A small helical binder on the face of a bacterial peroxidase

The surface at issue is a compact patch on the target where greasy side chains, two of them aromatic, lie among charged ones, with helices at its centre and loops around its edge. The target is alkyl hydroperoxide reductase C, an enzyme that breaks down peroxides, and the binder is a 72-residue minibinder. Every structure and every outcome described here was computed by a prediction model, and no experiment has confirmed any of them.

Target sequence: MLTVGDKFPAFKLKATVSIENLDKAFAEISNDSYKGKWLCVFFYPKDFTFVCPTEIKGFADLNAQFADRDCQVLAGSTDSEFVHLAWRKDHKDLRDLPFPMLADINKDLSRELGILDAEGVAKRATFLVDPQGVIRFAYVTDGSVGRNPQEVLRVLDALQTDELCPCNWQQGEATLKVA

Starting design: GRHMSNDELADIEEAFAAILLNDEASEEELERALEQLQDMAENGDFSEDQLEEILRFIEAFQNMMENRRRRH

Here is the predicted structure of the unmutated complex.
């Protein structure tokens, strides 16, 4: 598994960005699509499951706060852009999703990240990537544990201070100084 | 035979996605489309990766049809 200090792999993937019509449903997204921004790239195993929509909705609810910090959120799975489109149309919490859903259909990105499991789906992994393409945060939860998008946002805030943050640090609290 | 190209598979999926985006599609139209997809998966000349992709799309189609029935 790639981790803190590694370069996020090169990728160029179809993504589902809208459900209004096929002319606007898809875009091609790469490492260069959001130049100068941080990325929050999170993966989930499969479309059409009960657990994954609640996690995706959690990131969606915080999207404006990520955007305020110059961070683009990207969801991803090994399902196709057409499966993503179908799922968004079918699920009320996904209709107005404010960020792209990446289709890692050939599984190369998940494999290069080291998060492809034995069933050929992505683990529940979350990466924060800085504007230089370096992974600054990576965590993976077991399949029975939903993620906490608020913790990802807290870590992003701490990373962007470029200072030492104490345990359980929250935005607005003092940082530590090296003596 | 030769395996279908990825562009040809994408054209197939796009055609069936247009049916899924059509809110006025009848249940009978969706059932015929699903049967077509299933026939293509059984009889088509797909690579292993392409077959996995189309089977996942078929599963998505089935889930949408089932959920639509439960809402009515």
């Amino acid at each position: 598994m790639l981790t803190v200090g590694d370069k996020f792999p090169a990728f160029k993937l179809k993504a589902t960005v809208s459900i209004e019509n096929l002319d606007k449903a898809f875009a091609e997204i790469s490492n260069d699509s959001y130049k100068g921004k941080w990325l929050c790239v999170f993966f989930y195993p499969k479309d059409f499951t009960f657990v994954c929509p609640t996690e995706i909705k959690g990131f969606a609810d915080l999207n404006a706060q990520f955007a305020d910090r110059d961070c683009q959120v990207l969801a991803g799975s090994t399902d196709s852009e057409f499966v993503h489109l179908a799922w968004r149309k079918d699920h009320k919490d996904l209709r107005d999703l404010p960020f792209p859903m990446l289709a890692d259909i050939n599984k190369d990105l998940s494999r290069e990240l080291g998060i492809l499991d034995a069933e050929g789906v992505a683990k529940r992994a979350t990466f924060l990537v800085d504007p230089q393409g370096v992974i600054r945060f990576a965590y993976v939860t077991d399949g029975s544990v939903g993620r906490n998008p608020q913790e990802v946002l807290r870590v992003l805030d701490a990373l962007q201070t470029d200072e030492l943050c104490p345990c359980n640090w929250q935005q607005g609290e003092a940082t530590l100084k090296v003596a | 035979g030769r395996h279908m190209s990825n562009d040809e598979l994408a054209d197939i999926e796009e055609a069936f996605a247009a049916i899924l985006l059509n809110d006025e599609a009848s249940e009978e139209e969706l059932e015929r489309a699903l049967e077509q997809l299933q026939d293509m998966a059984e009889n088509g000349d797909f690579s292993e990766d392409q077959l996995e992709e189309i089977l996942r799309f078929i599963e998505a189609f089935q889930n949408m049809m089932e959920n639509r029935r439960r809402r009515h």

Two binder helices, the first and the third, covered the patch in the starting design. Target F82 sat near the middle, touched by E13 and E14 from helix 1 and by F57 from helix 3. Binder L21 lay against target N21, L22 and L85, while A60, N63 and M64 met target F48. Charge pairs ringed this core: binder D23 with target K89, E52 with K107, R56 with D79, and R71 with D90. This starting design was the first working design.

Trial 1 made the edit R56D, on binder helix 3. The variant was far less likely to bind, by the model. R56 had formed a salt bridge with target D79 and, through its side chain, a hydrogen bond to the backbone of target D47. With D56 the model found no reliable placement for the binder. A likely reason is charge: an acid replaced the base that had faced an acidic residue. The working design was unchanged.

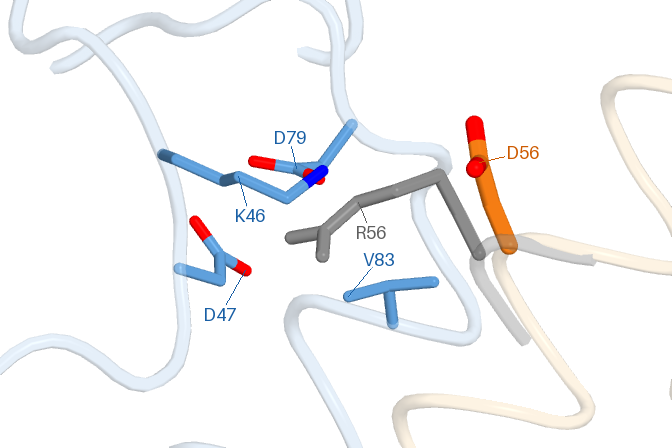
Close-up of R56D, with the old side chain in gray, the new one in orange and target residues K46, D47, D79 and V83 in blue. In every panel, a dashed line is a polar contact in that particular model; some don't hold up in repeat predictions, and the text doesn't count them.

Trial 2 combined E13L, on helix 1, with R56E, on helix 3. The predicted effect was strongly negative, and the starting design stayed in place. E13 had rested against target F82, and R56 had paired with target D79. Neither new residue could be placed with confidence. R56E again set an acid near D79, which probably hurt, but the pair was tested together, so the part played by E13L is unknown.

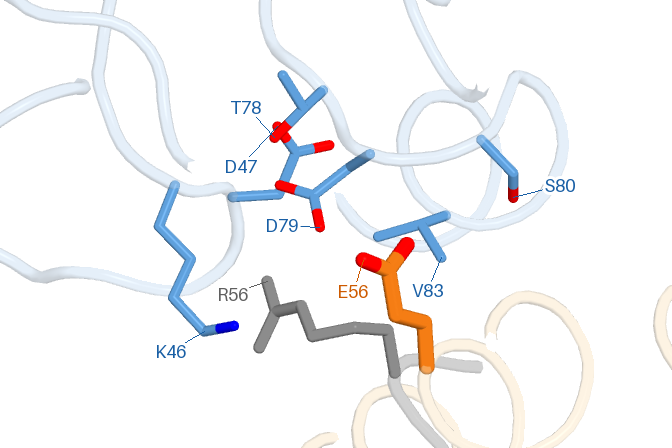
Close-up of R56E, showing target residues K46, D47, T78, D79, S80 and V83.

Trial 3 made the edit L21R, near the end of helix 1. It was a much poorer predicted binder than the working design, which was kept. L21 had lain against target N21, L22 and L85, a mostly nonpolar setting. The arginine had no dependable position in the model. Its charge was probably a poor match for the two target leucines that the binder's leucine had covered.

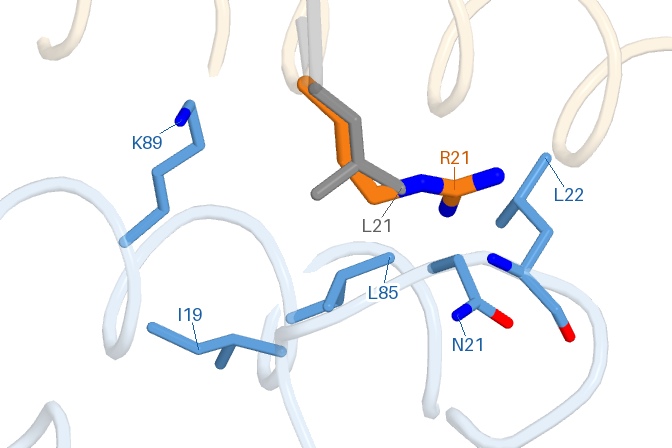
Close-up of L21R, the variant laid onto the earlier design's pose, with target residues I19, N21, L22, L85 and K89.

Trial 4 paired A17V, on helix 1, with R56D, on helix 3. Predicted affinity was far lower, so neither edit was carried forward. A17 had made only light contact with target L22, F82 and L85, whereas R56 had held target D79 and the backbone of D47. No trustworthy pose emerged. Because R56D alone had already done as badly, it may account for the result, and this trial says little about valine at position 17.

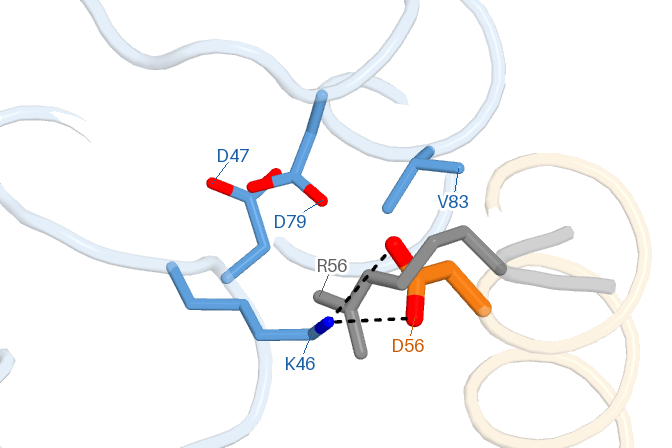
Close-up of R56D, here made alongside A17V, with target residues K46, D47, D79 and V83.

Trial 5 made the edit F57R, in the middle of helix 3. The variant ranked far worse, by the model, and the working design stood. F57 had set its aromatic ring against target F82 and V83, both nonpolar. The model could not place R57 securely. The likely cost was the exchange of a greasy ring for a charged, flexible chain where the target offers mainly nonpolar surface.

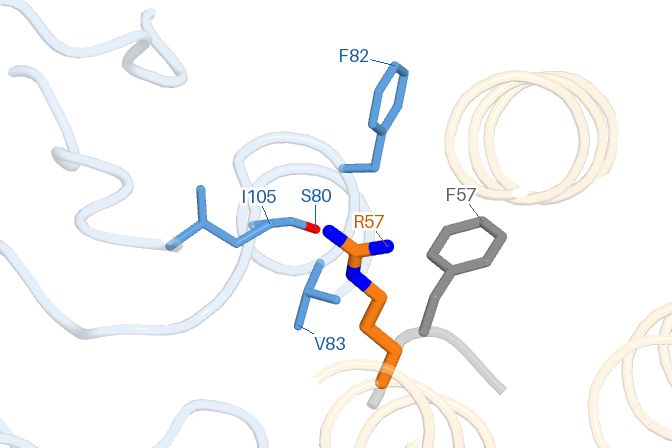
Close-up of F57R, showing target residues S80, F82, V83 and I105.

Trial 6 made the edit A60G, one helical turn further along helix 3. It was less likely to bind, by the model, a plain loss rather than a collapse, and it was not kept. A60 had touched target F48 and V83; G60 only grazed F48 and A86. Nearby, binder M64 lost its packing on F48 and A86 but gained a hydrogen bond from its backbone to D90, N67 lost its packing on D90, and L20 moved against A86. Losing even one methyl group probably left the nonpolar contact thinner.

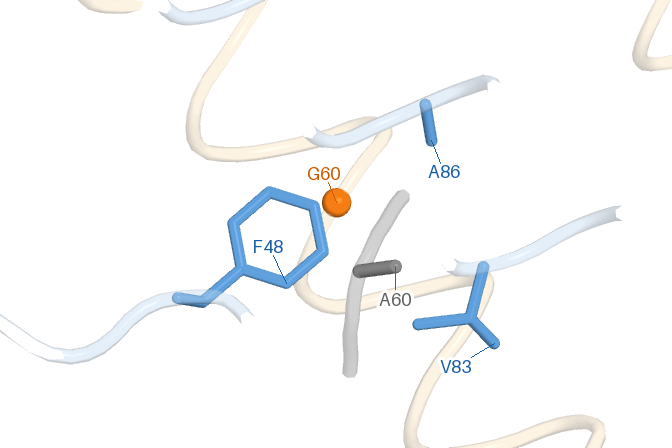
Close-up of A60G, with target residues F48, V83 and A86.

Trial 7 made the edit A17Y, on helix 1. The predicted effect was strongly negative, and the alanine was retained. A17 had been only lightly in touch with target L22, F82 and L85. With tyrosine there, the model gave no dependable pose. Size is the simplest explanation: where a small side chain already sat close to three target residues, a large ring may not have fitted.

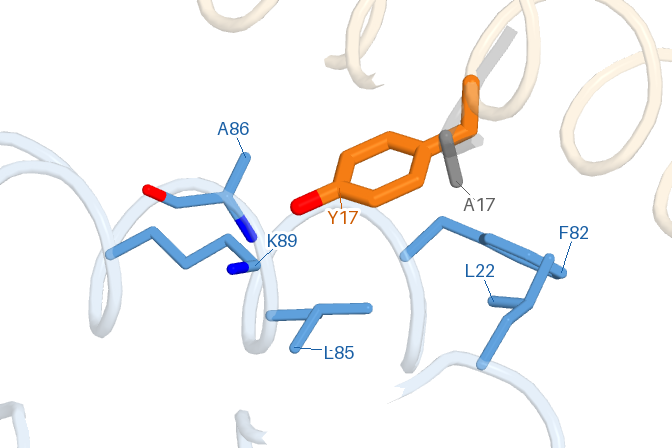
Close-up of A17Y, showing target residues L22, F82, L85, A86 and K89.

Trial 8 combined E13D, on helix 1, with F57Y, on helix 3. Together they made a far poorer predicted binder, and the working design did not change. E13 had packed on target F82, but the shorter D13 kept no lasting contact with the target. Y57 still met F82 but no longer V83. Shortening one side chain and adding a polar group to the other could each have weakened the grip around F82; the trial cannot separate them.

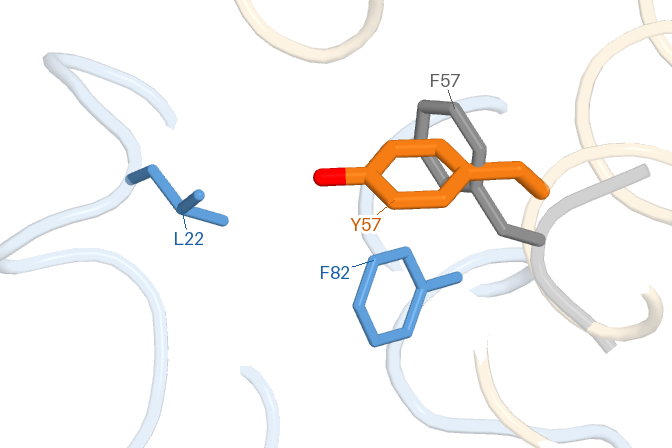
Close-up of F57Y, the old binder laid onto the new pose, with target residues L22 and F82.

Trial 9 made the edit R56Y, on helix 3. Predicted affinity was lower, though not drastically so, and R56 was kept. The salt bridge with target D79 and the hydrogen bond to the D47 backbone gave way to packing on target F48, T49 and F50. The whole binder shifted, and E13 lost F82, E52 lost its salt bridge with K107, and E53 lost S80. Tyrosine found aromatic partners, but it probably could not make up for the lost charge pairing.

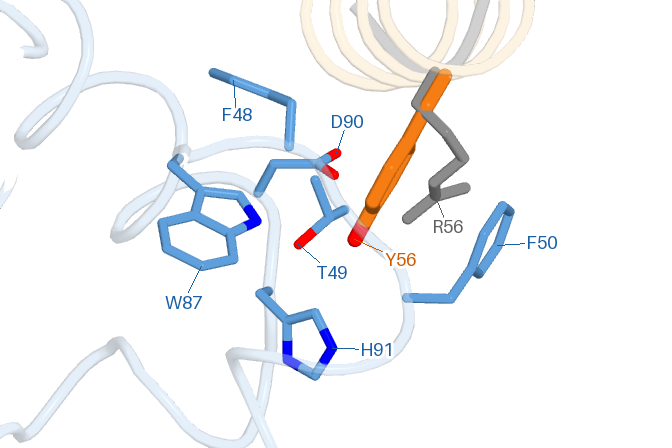
Close-up of R56Y, the old binder laid onto the new pose, with target residues F48, T49, F50, W87, D90 and H91.

Trial 10 made the edit L21H, near the end of helix 1. The variant was far less likely to bind, by the model, and was set aside. L21 had covered target N21, L22 and L85, and H21 had no secure placement. As with arginine at this position, the probable fault was polarity: histidine is a more polar partner than leucine for L22 and L85.

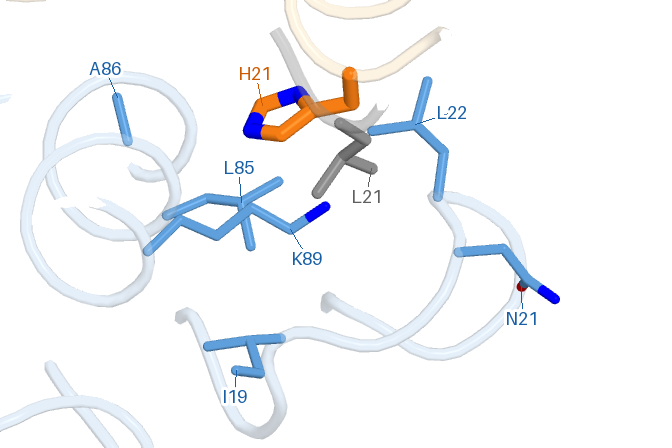
Close-up of L21H, showing target residues I19, N21, L22, L85, A86 and K89.

Trial 11 made the edit R56F, on helix 3. It ranked worse in the prediction, and the working design was retained. F56 packed on target S80 and I105 in place of the arginine's links to D79 and D47. The binder shifted again: E14 gained L22 and L21 gained I19, but E52 lost its salt bridge with K107 and E53 lost both S80 and I105. Phenylalanine carries no charge, so it could not replace the pairing with D79, a likely part of the loss.

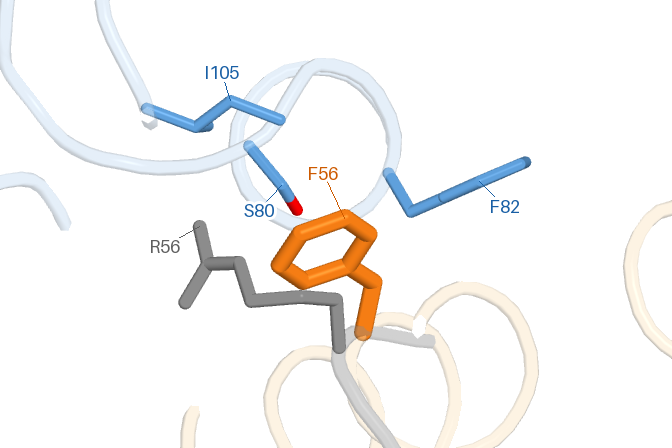
Close-up of R56F, the old binder laid onto the new pose, with target residues S80, F82 and I105.

Trial 12 made the edit M64V, toward the end of helix 3. The variant was a far better predicted binder, and it became the new working design. M64 had reached target F48, A86, K89 and D90, while V64 kept only F48 and D90. Fewer contacts do not explain so large a gain. The shorter, still nonpolar side chain may simply have fitted better beside F48, but that is a guess.

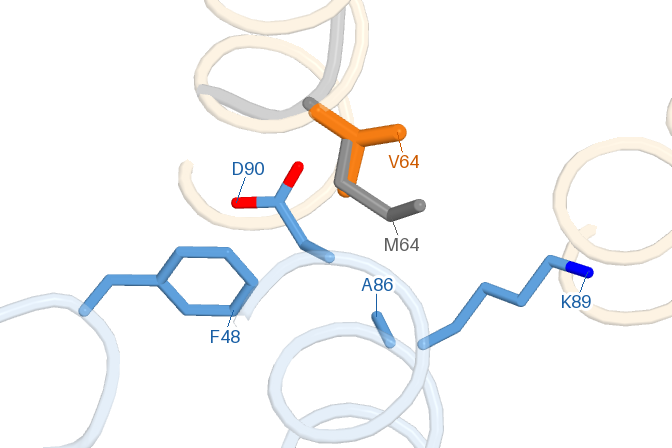
Close-up of M64V, with target residues F48, A86, K89 and D90.

Trial 13 added A60E and R71Q, both on helix 3, to the design carrying V64. Predicted affinity fell sharply, and neither edit was kept. A60 had packed on target F48 and V83, and R71 had bound D90 through a salt bridge and a hydrogen bond to its backbone. Neither replacement had a reliable position. Glutamate brought charge and bulk to a nonpolar spot, and glutamine gave up the charge that had paired with D90; either could have done the damage.

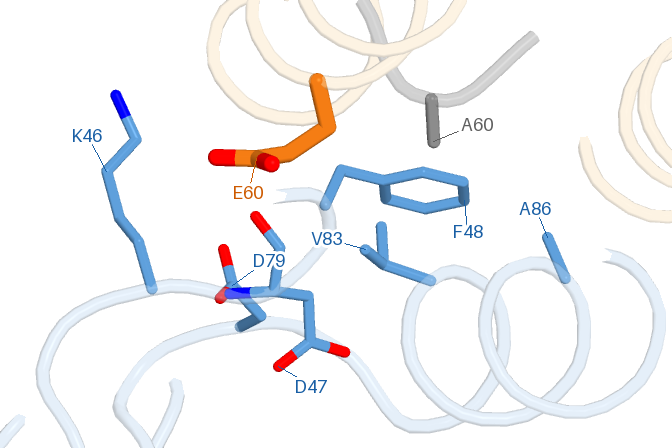
Close-up of A60E, showing target residues K46, D47, F48, D79, V83 and A86.

Trial 14 made the edit N63T, on helix 3. The prediction was essentially level with the working design, so the asparagine stayed. Both residues packed on target F48. Elsewhere, binder R56 exchanged its hydrogen bond to the D47 backbone for hydrogen bonds to T78, and came near the like charge of K107. Asparagine and threonine are both modest in size, uncharged and polar, which may be why the exchange mattered so little.

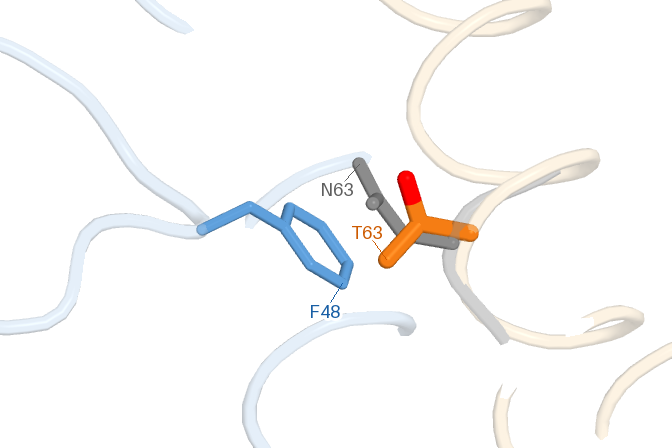
Close-up of N63T, with target residue F48.

Trial 15 combined A10Y and L20I, both on helix 1. The pair was more likely to bind, by the model, and both edits entered the working design. A10 had already touched target F82, and Y10 did so with a larger, aromatic side chain. L20 had barely met A86, while I20 packed on it. Binder A17 also gained F82, and L21 gained N21. More nonpolar contact is a reasonable explanation, but the two edits were never tried apart.

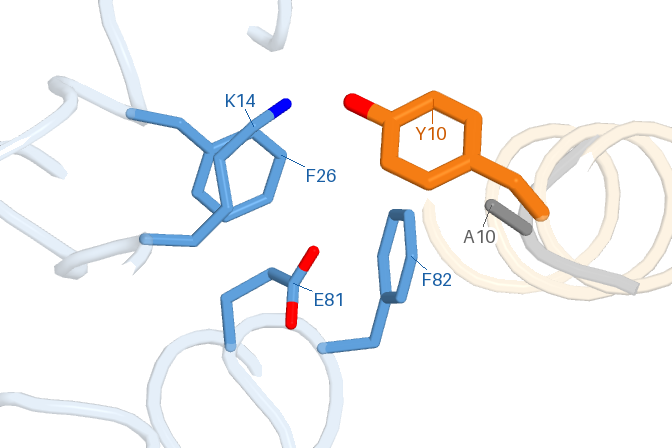
Close-up of A10Y, showing target residues K14, F26, E81 and F82.

Trial 16 made the edit R68K, near the end of helix 3. The predicted effect was close to nil, and the working design kept its arginine. R68 had only brushed against target K89, and K68 held no steady contact, although binder I20 now packed on K89. Both side chains are positively charged, as is K89, so there was probably little attraction to gain or lose.

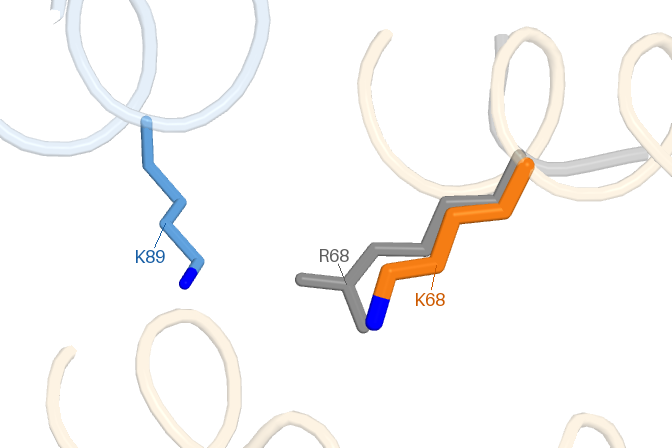
Close-up of R68K, with target residue K89.

The best design overall was therefore the one from trial 15, which carries M64V, A10Y and L20I. It was a far better predicted binder than the starting design, and its modelled interface was confident.

Final design: GRHMSNDELYDIEEAFAAIILNDEASEEELERALEQLQDMAENGDFSEDQLEEILRFIEAFQNVMENRRRRH

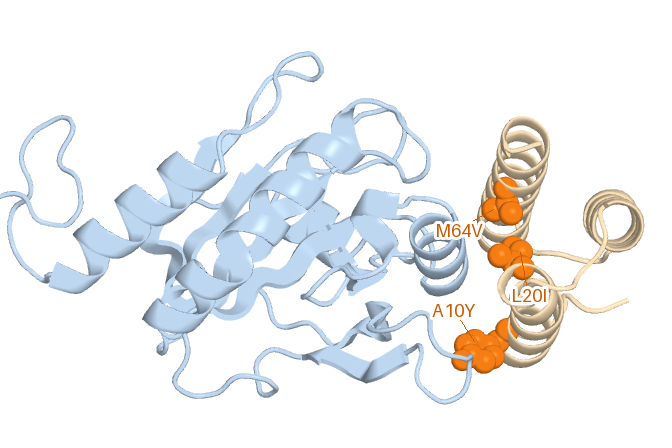
The whole final complex, with the target in pale blue, the binder in pale orange and the side chains that differ from the start as orange spheres.

What this target wants, as far as the predictions go, is a nonpolar core held in place by well-matched charges. Around target F82 and V83, they favor phenylalanine at binder position 57; arginine there was heavily penalized, while tyrosine was tried only beside E13D. Position 21 favors leucine against target L22 and L85, and both polar replacements fared very badly.

Small side chains suit the tight places. Alanine at 17 was strongly preferred to tyrosine, with valine unresolved. Alanine at 60 beat glycine, and glutamate failed there in company with R71Q. Valine at 64 was much preferred to methionine beside F48. Tyrosine at 10 and isoleucine at 20 helped as a pair, so their separate worth is open.

Position 56 favors arginine, which answers target D79. Aromatic replacements cost something and aspartate cost far more; glutamate also did badly, though only alongside E13L. The other charge pairs, D23 with K89, E52 with K107 and R71 with D90, persist in the final model, but no edit tested any of them alone. Positions 63 and 68 tolerated close relatives. The predictions advise against acids facing D79, charge or strong polarity over the leucines and F82, and bulk at position 17.